# Design review: a minibinder against a Moritella phosphate transport protein

The target is the periplasmic component of an ABC-type phosphate transport system from unclassified Moritella.

Target sequence: MAEIVVVVNPLGPDELTRIQVKKLYLGQAKKLPNGNLAKIYELPKQSRLHKDFHALVTGRTPAQVNAYWSKNVFTGLGQKPEVISSTQLLRRKIARNKNAIGYLDIAEVDDSVKIIYRP

Starting binder sequence: SDPEDRELLEDLRDLVDLYLAGERGEVSVPEEDGPVSFEELMAIIRRVGRRIRNPRIFRRLLRLARAVEAAQ

A model of the two together, with the target as the first chain:
Amino acid sequence: MAEIVVVVNPLGPDELTRIQVKKLYLGQAKKLPNGNLAKIYELPKQSRLHKDFHALVTGRTPAQVNAYWSKNVFTGLGQKPEVISSTQLLRRKIARNKNAIGYLDIAEVDDSVKIIYRP
Amino acid sequence: SDPEDRELLEDLRDLVDLYLAGERGEVSVPEEDGPVSFEELMAIIRRVGRRIRNPRIFRRLLRLARAVEAAQ
């Protein structure tokens, strides 16, 4: 059974609440608590981790999340988060950007990232 | 280009499908997500349609528009 965790760069914040993470992933907040712009990474919408993350954190299905962002894009209100093709690549991208946030199976976490929220 | 047109259509289709499911009472769209009205959705469809270059993809967009109008 996968346990999903929200991760940031080791130099990033130590903790975020579910609501703070939700707001970042819905574009309702753009900055980390340190005042810097967050770099939001997504996994592909067909992946089980994407589905499970959104069910737990935003309360939306993959279709609902995509429709939400599509409306914002089509009306000029935002840009979709960058999609990273694998969890290994996602971990590397987070390790290299102090303002990055993502989510992983806990089994895939190593010292290059820091867990800041466990749904 | 065809990949760009396909991506636009797929994103539009997800929005249209959610709208139609909401009209049929099959789902509840969270109020904070700002459910789209008929008029807003038709405006989005027209805007996307002006960007579509592939005629086969444009015909699929027209099918989505007809489905939205039929649910009115």

All structures and binding outcomes here are computed predictions, not measurements.

## Trial 1: R60E

The sequence containing R60E is predicted to bind far more tightly than the starting design. Binder position 60, in helix 3, has no lasting target contact as arginine or glutamate. Elsewhere, binder D14 gains packing against target A67, and binder L18 against target Y68. The charge reversal may suit a site bearing lysines and arginine, though that is an inference. This variant becomes the incumbent.

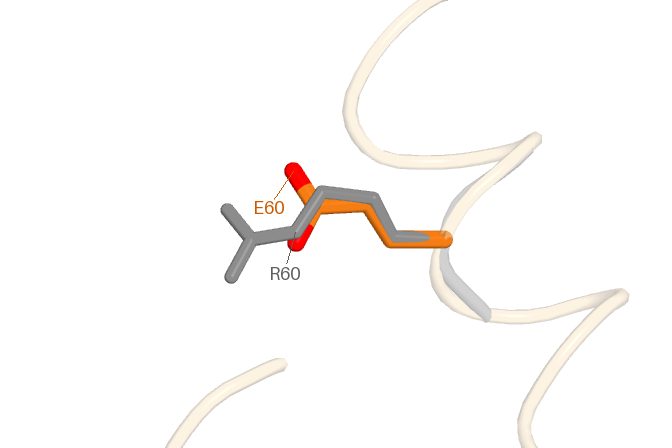
Binder R60E, old side chain in gray and new in orange, with no target residue (blue in close-ups) near enough to draw. The close-ups each come from a single predicted structure, whose polar contacts are dashed; a bond that most other predictions lack is treated as absent in the text.

## Trial 2: L15G

Here L15G sharply lowers predicted binding. In the incumbent, L15 of helix 1 rests against target A67 and K71. With glycine, the binder adopts a different pose, in which position 15 makes a backbone hydrogen bond to target Q64. Losing the leucine probably removes an anchor and may also loosen the helix. The incumbent stands.

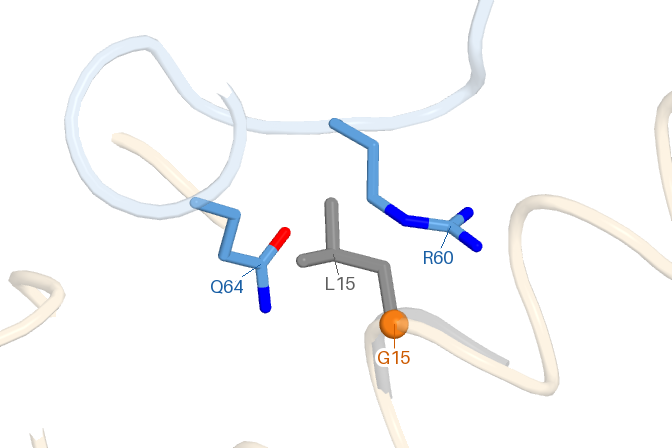
L15G with target R60 and Q64, the old binder overlaid on the new pose.

## Trial 3: E40Q

Where E40Q is made, the binder's predicted affinity slips. Neither side chain at this helix 2 position holds a steady contact with the target, so the contacts do not explain the loss. Removing a negative charge might weaken longer-range attraction. E40 stays.

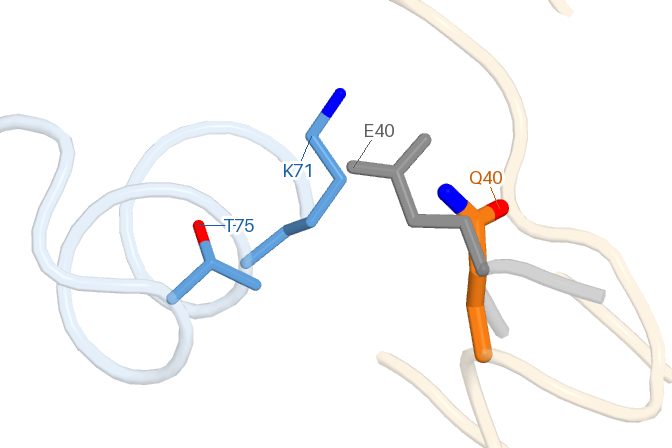
E40Q with target K71 and T75.

## Trial 4: D11S

D11S greatly weakens modelled binding to the target. Binder D11, in helix 1, hydrogen-bonds to target N66, lies against S70 and F74, and forms a salt bridge with K80. The serine variant cannot be placed on the target with confidence. Shorter and uncharged, serine presumably cannot sustain this network, and the mutation is dropped.

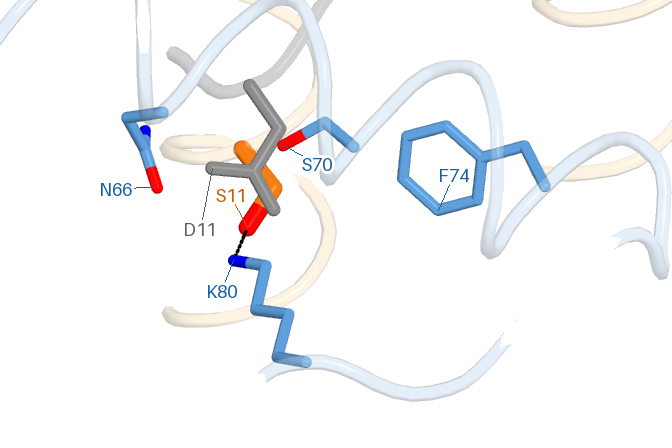
D11S with target N66, S70, F74 and K80.

## Trial 5: L18M

With L18M, the binder is predicted to bind much less tightly. L18 in helix 1 contacts target A67 and Y68, whereas methionine meets A63, Q64 and A67 and leaves the tyrosine. Binder D11 loses its hydrogen bond to target N66 and trades packing on S70 for a backbone hydrogen bond, while binder D14 loses target A67. Hydrophobicity alone seems insufficient here, so shape probably matters. L18 is retained.

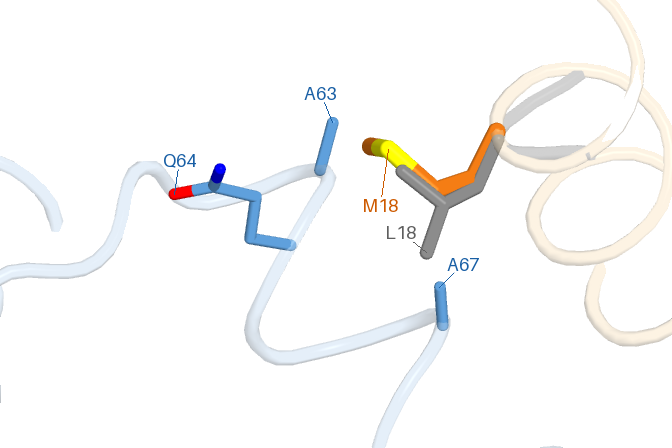
L18M with target A63, Q64 and A67, the old binder overlaid on the new pose.

## Trial 6: V36Q

The binder with V36Q is predicted to fall far short of the incumbent. V36, in a binder loop, sits against target K71, and with glutamine no reliable pose emerges. Valine plausibly covers the hydrocarbon stem of the lysine, a role that suits a longer, polar side chain poorly. The incumbent is unchanged.

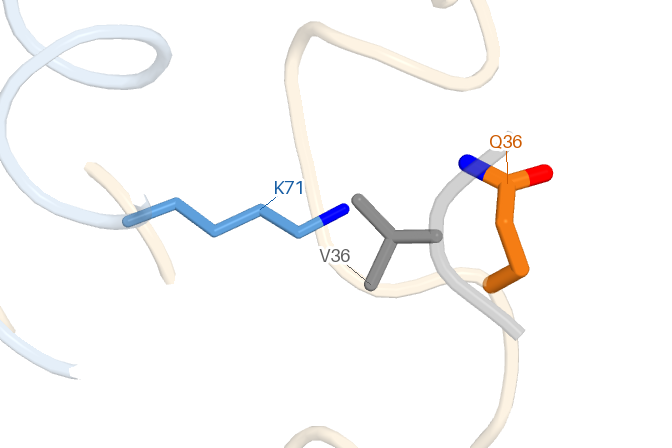
V36Q with target K71.

## Trial 7: G22I

The sequence containing G22I binds more tightly in the prediction. Neither glycine nor isoleucine at this helix 1 position engages the target consistently, so no direct contact accounts for the gain. Replacing a flexible glycine may steady the helix that carries much of the interface. G22I joins R60E in the incumbent.

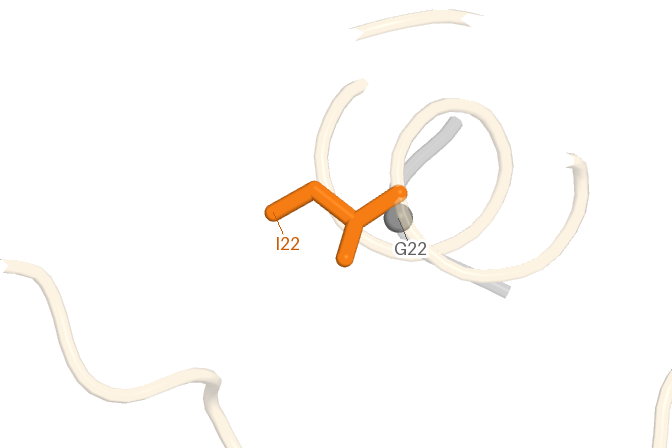
G22I, with no target residue close enough to show.

## Trial 8: D14L

Here D14L lowers computed binding by a wide margin. D14 in helix 1 touches target A63 and A67 and hydrogen-bonds to N66. Leucine rests against N66 and A67, but its side chain cannot accept a hydrogen bond. The loss of that bond, perhaps together with the negative charge, is the likely cost. D14 stays.

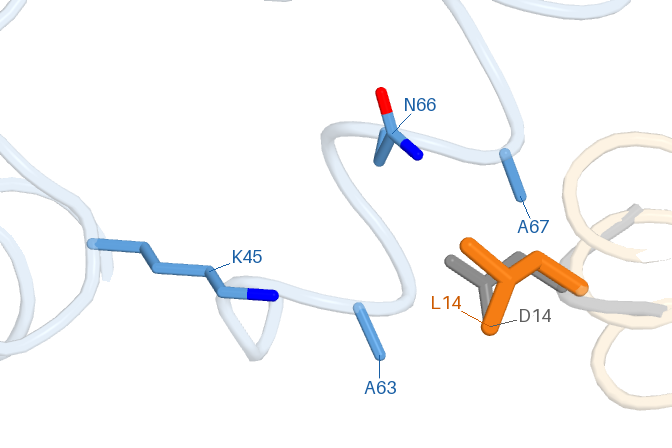
D14L with target K45, A63, N66 and A67.

## Trial 9: R46E

Where R46E is made, predicted affinity is roughly preserved. Position 46 in helix 2 has no persistent target contact before or after. The same substitution helps at binder position 60, so added negative charge does not seem to be a general recipe. The mutation is not carried forward.

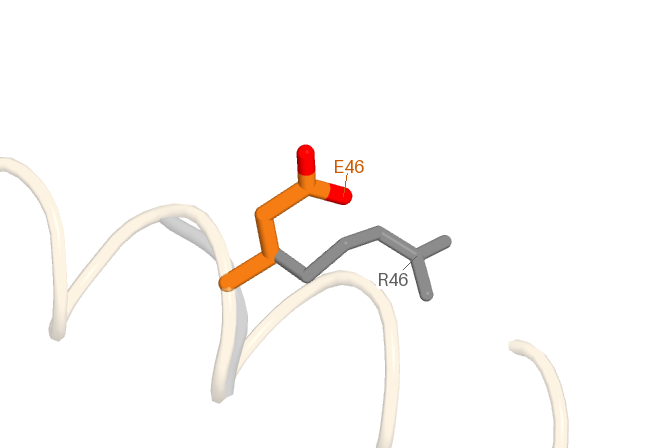
R46E, with no target residue within drawing range.

## Trial 10: V29I

V29I strengthens predicted binding to the target. Valine at this loop position makes no steady contact, while isoleucine packs against the target's R60. The extra carbon probably supplies enough reach to meet the long arginine side chain while keeping valine's branched shape. The incumbent now carries G22I/V29I/R60E.

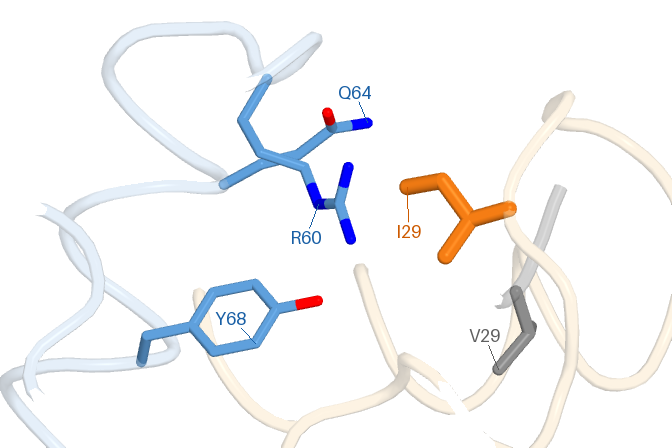
V29I with target R60, Q64 and Y68.

## Trial 11: L18S

With L18S, the binder is expected to bind far less tightly. The incumbent's L18 spans target Q64, A67 and Y68, but serine reaches only A67, and the pose shifts. Binder L15, V27 and S28 pick up contacts with target S70, A63 and Q64, respectively, while binder D11 loses its links to target N66, S70 and K80. As with methionine, losing Y68 accompanies disruption at D11, suggesting that position 18 helps align helix 1. The incumbent stands.

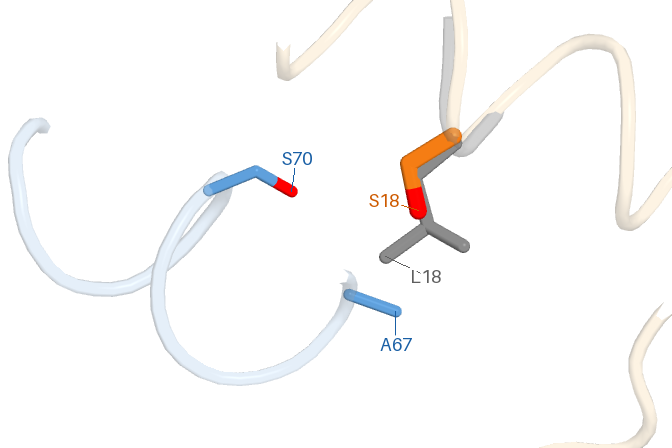
L18S with target A67 and S70, the old binder overlaid on the new pose.

## Trial 12: L15Q

The binder with L15Q greatly underperforms the incumbent in predicted binding. L15 nestles among target A67, K71 and F74, and the glutamine variant has no dependable placement. Glutamine keeps much of the bulk that glycine removes, so the pair of results suggests that this position needs nonpolar character as well as size. L15 is kept.

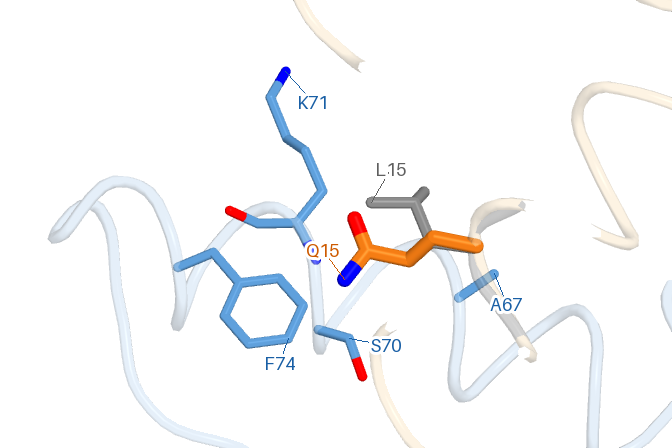
L15Q with target A67, S70, K71 and F74, the variant overlaid on the earlier pose.

## Trial 13: L8A

The sequence containing L8A is modelled to bind about as tightly as the incumbent. Leucine and alanine at this helix 1 position both only graze target F74, so trimming the side chain apparently gives up little. The incumbent keeps L8.

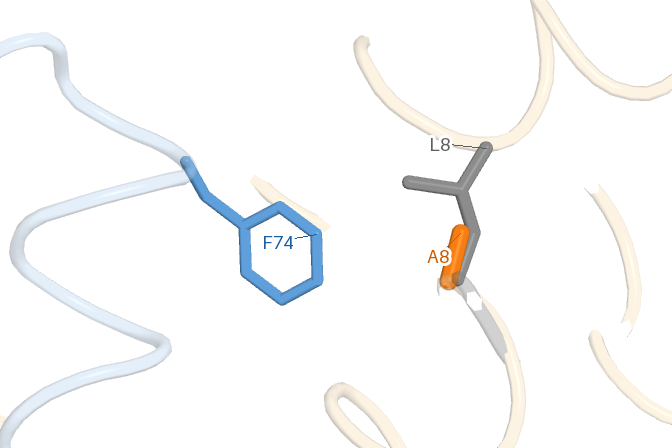
L8A with target F74.

## Trial 14: R47L

Here R47L keeps predicted binding about steady. R47 in helix 2 donates a hydrogen bond to the backbone of target F74, whereas leucine merely brushes that residue. The bond seems to add little, perhaps because water can satisfy the same groups. The mutation is not adopted.

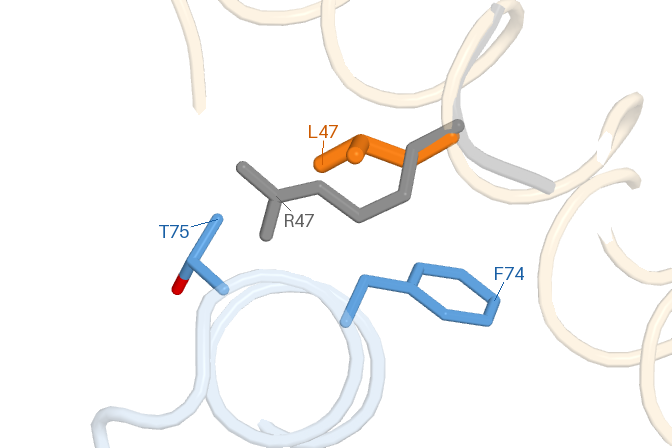
R47L with target F74 and T75.

## Trial 15: D11P

Where D11P is made, computed affinity drops steeply. Proline still meets target F74, but the hydrogen bond to N66, the packing on S70 and the salt bridge with K80 are gone. Binder P35 also loses its backbone hydrogen bond to target K71. Proline may distort helix 1, although the similar result with serine points to the missing carboxylate as a shared cause. D11 stays.

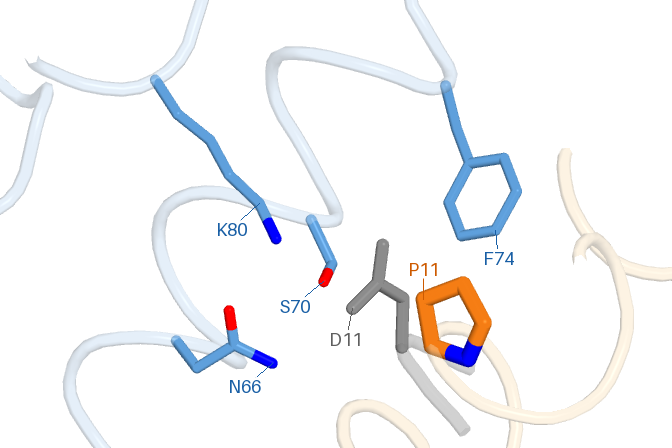
D11P with target N66, S70, F74 and K80.

## Trial 16: L12R

L12R is predicted to weaken binding severely. L12 in helix 1 lies against target F74, and the arginine variant yields no trustworthy pose. Arginine probably disrupts the nonpolar cluster around that ring, and its charge may be unwelcome near the target's lysines. The incumbent is unchanged.

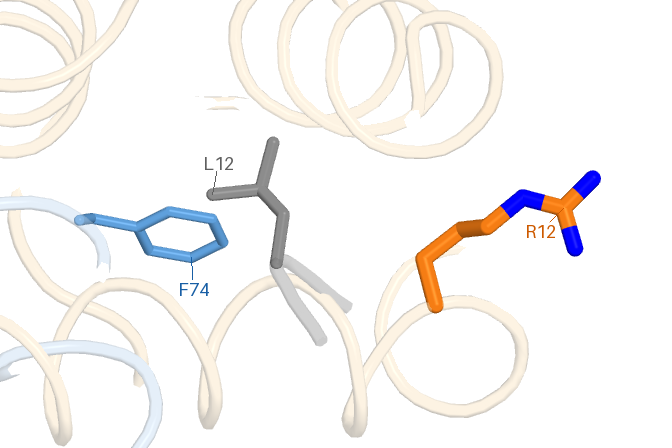
L12R with target F74, the variant overlaid on the earlier pose.

## Trial 17: L18F

With L18F, the modelled binder appears to hold the target about as tightly as the incumbent does. Phenylalanine covers target Q64, A67 and Y68 just as leucine does, though binder D14 loses its packing against A67. Unlike methionine and serine, it preserves both the Y68 contact and the binder's D11 network, which may explain why it is tolerated. With no clear gain, L18 remains.

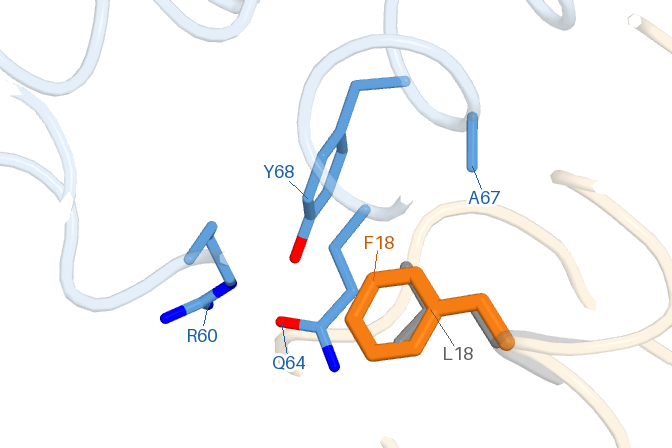
L18F with target R60, Q64, A67 and Y68.

## The final design: G22I/V29I/R60E

The best design overall is the incumbent from trial 10. It is predicted to bind far better than the starting design, and its interface is modelled with confidence.

Final binder sequence: SDPEDRELLEDLRDLVDLYLAIERGEVSIPEEDGPVSFEELMAIIRRVGRRIRNPRIFRELLRLARAVEAAQ

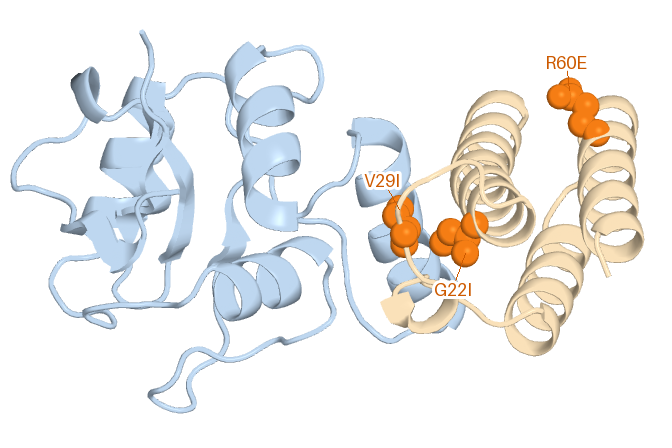
The final complex, with the target in pale blue, the binder in pale orange and the G22I/V29I/R60E side chains as orange spheres.

## What this target wants from a binder

The predictions favor a binder that covers the target's helical surface from A63 to T75 with well-fitted nonpolar side chains. Binder L12, L15, I44 and V48 gather around target F74, while binder L15 and V36 lie against target K71. Binder position 18 does best with leucine or phenylalanine, which reach target Y68. In the binder loop, D33 and P35 add backbone hydrogen bonds, and isoleucine at 29 extends the packing to target R60. The roles of D33, P35, I44 and V48 rest on modelled contacts alone, since no trial changes them.

The favored polar anchors are aspartates at binder positions 11 and 14. Both hydrogen-bond to target N66, and D11 also pairs with target K80. Among binder positions without steady contacts, the predictions prefer isoleucine at 22 and glutamate at 40 and 60, possibly for helix stability and electrostatics. L8A, R46E and R47L each make little difference, which suggests room for variation there.

The predictions argue against polar or charged replacements at binder positions 12, 15 and 36, glycine at 15, serine or methionine at 18, and giving up either anchoring aspartate. They favor leaving the central contacts intact and seeking gains at the rim of the interface and in the supporting scaffold.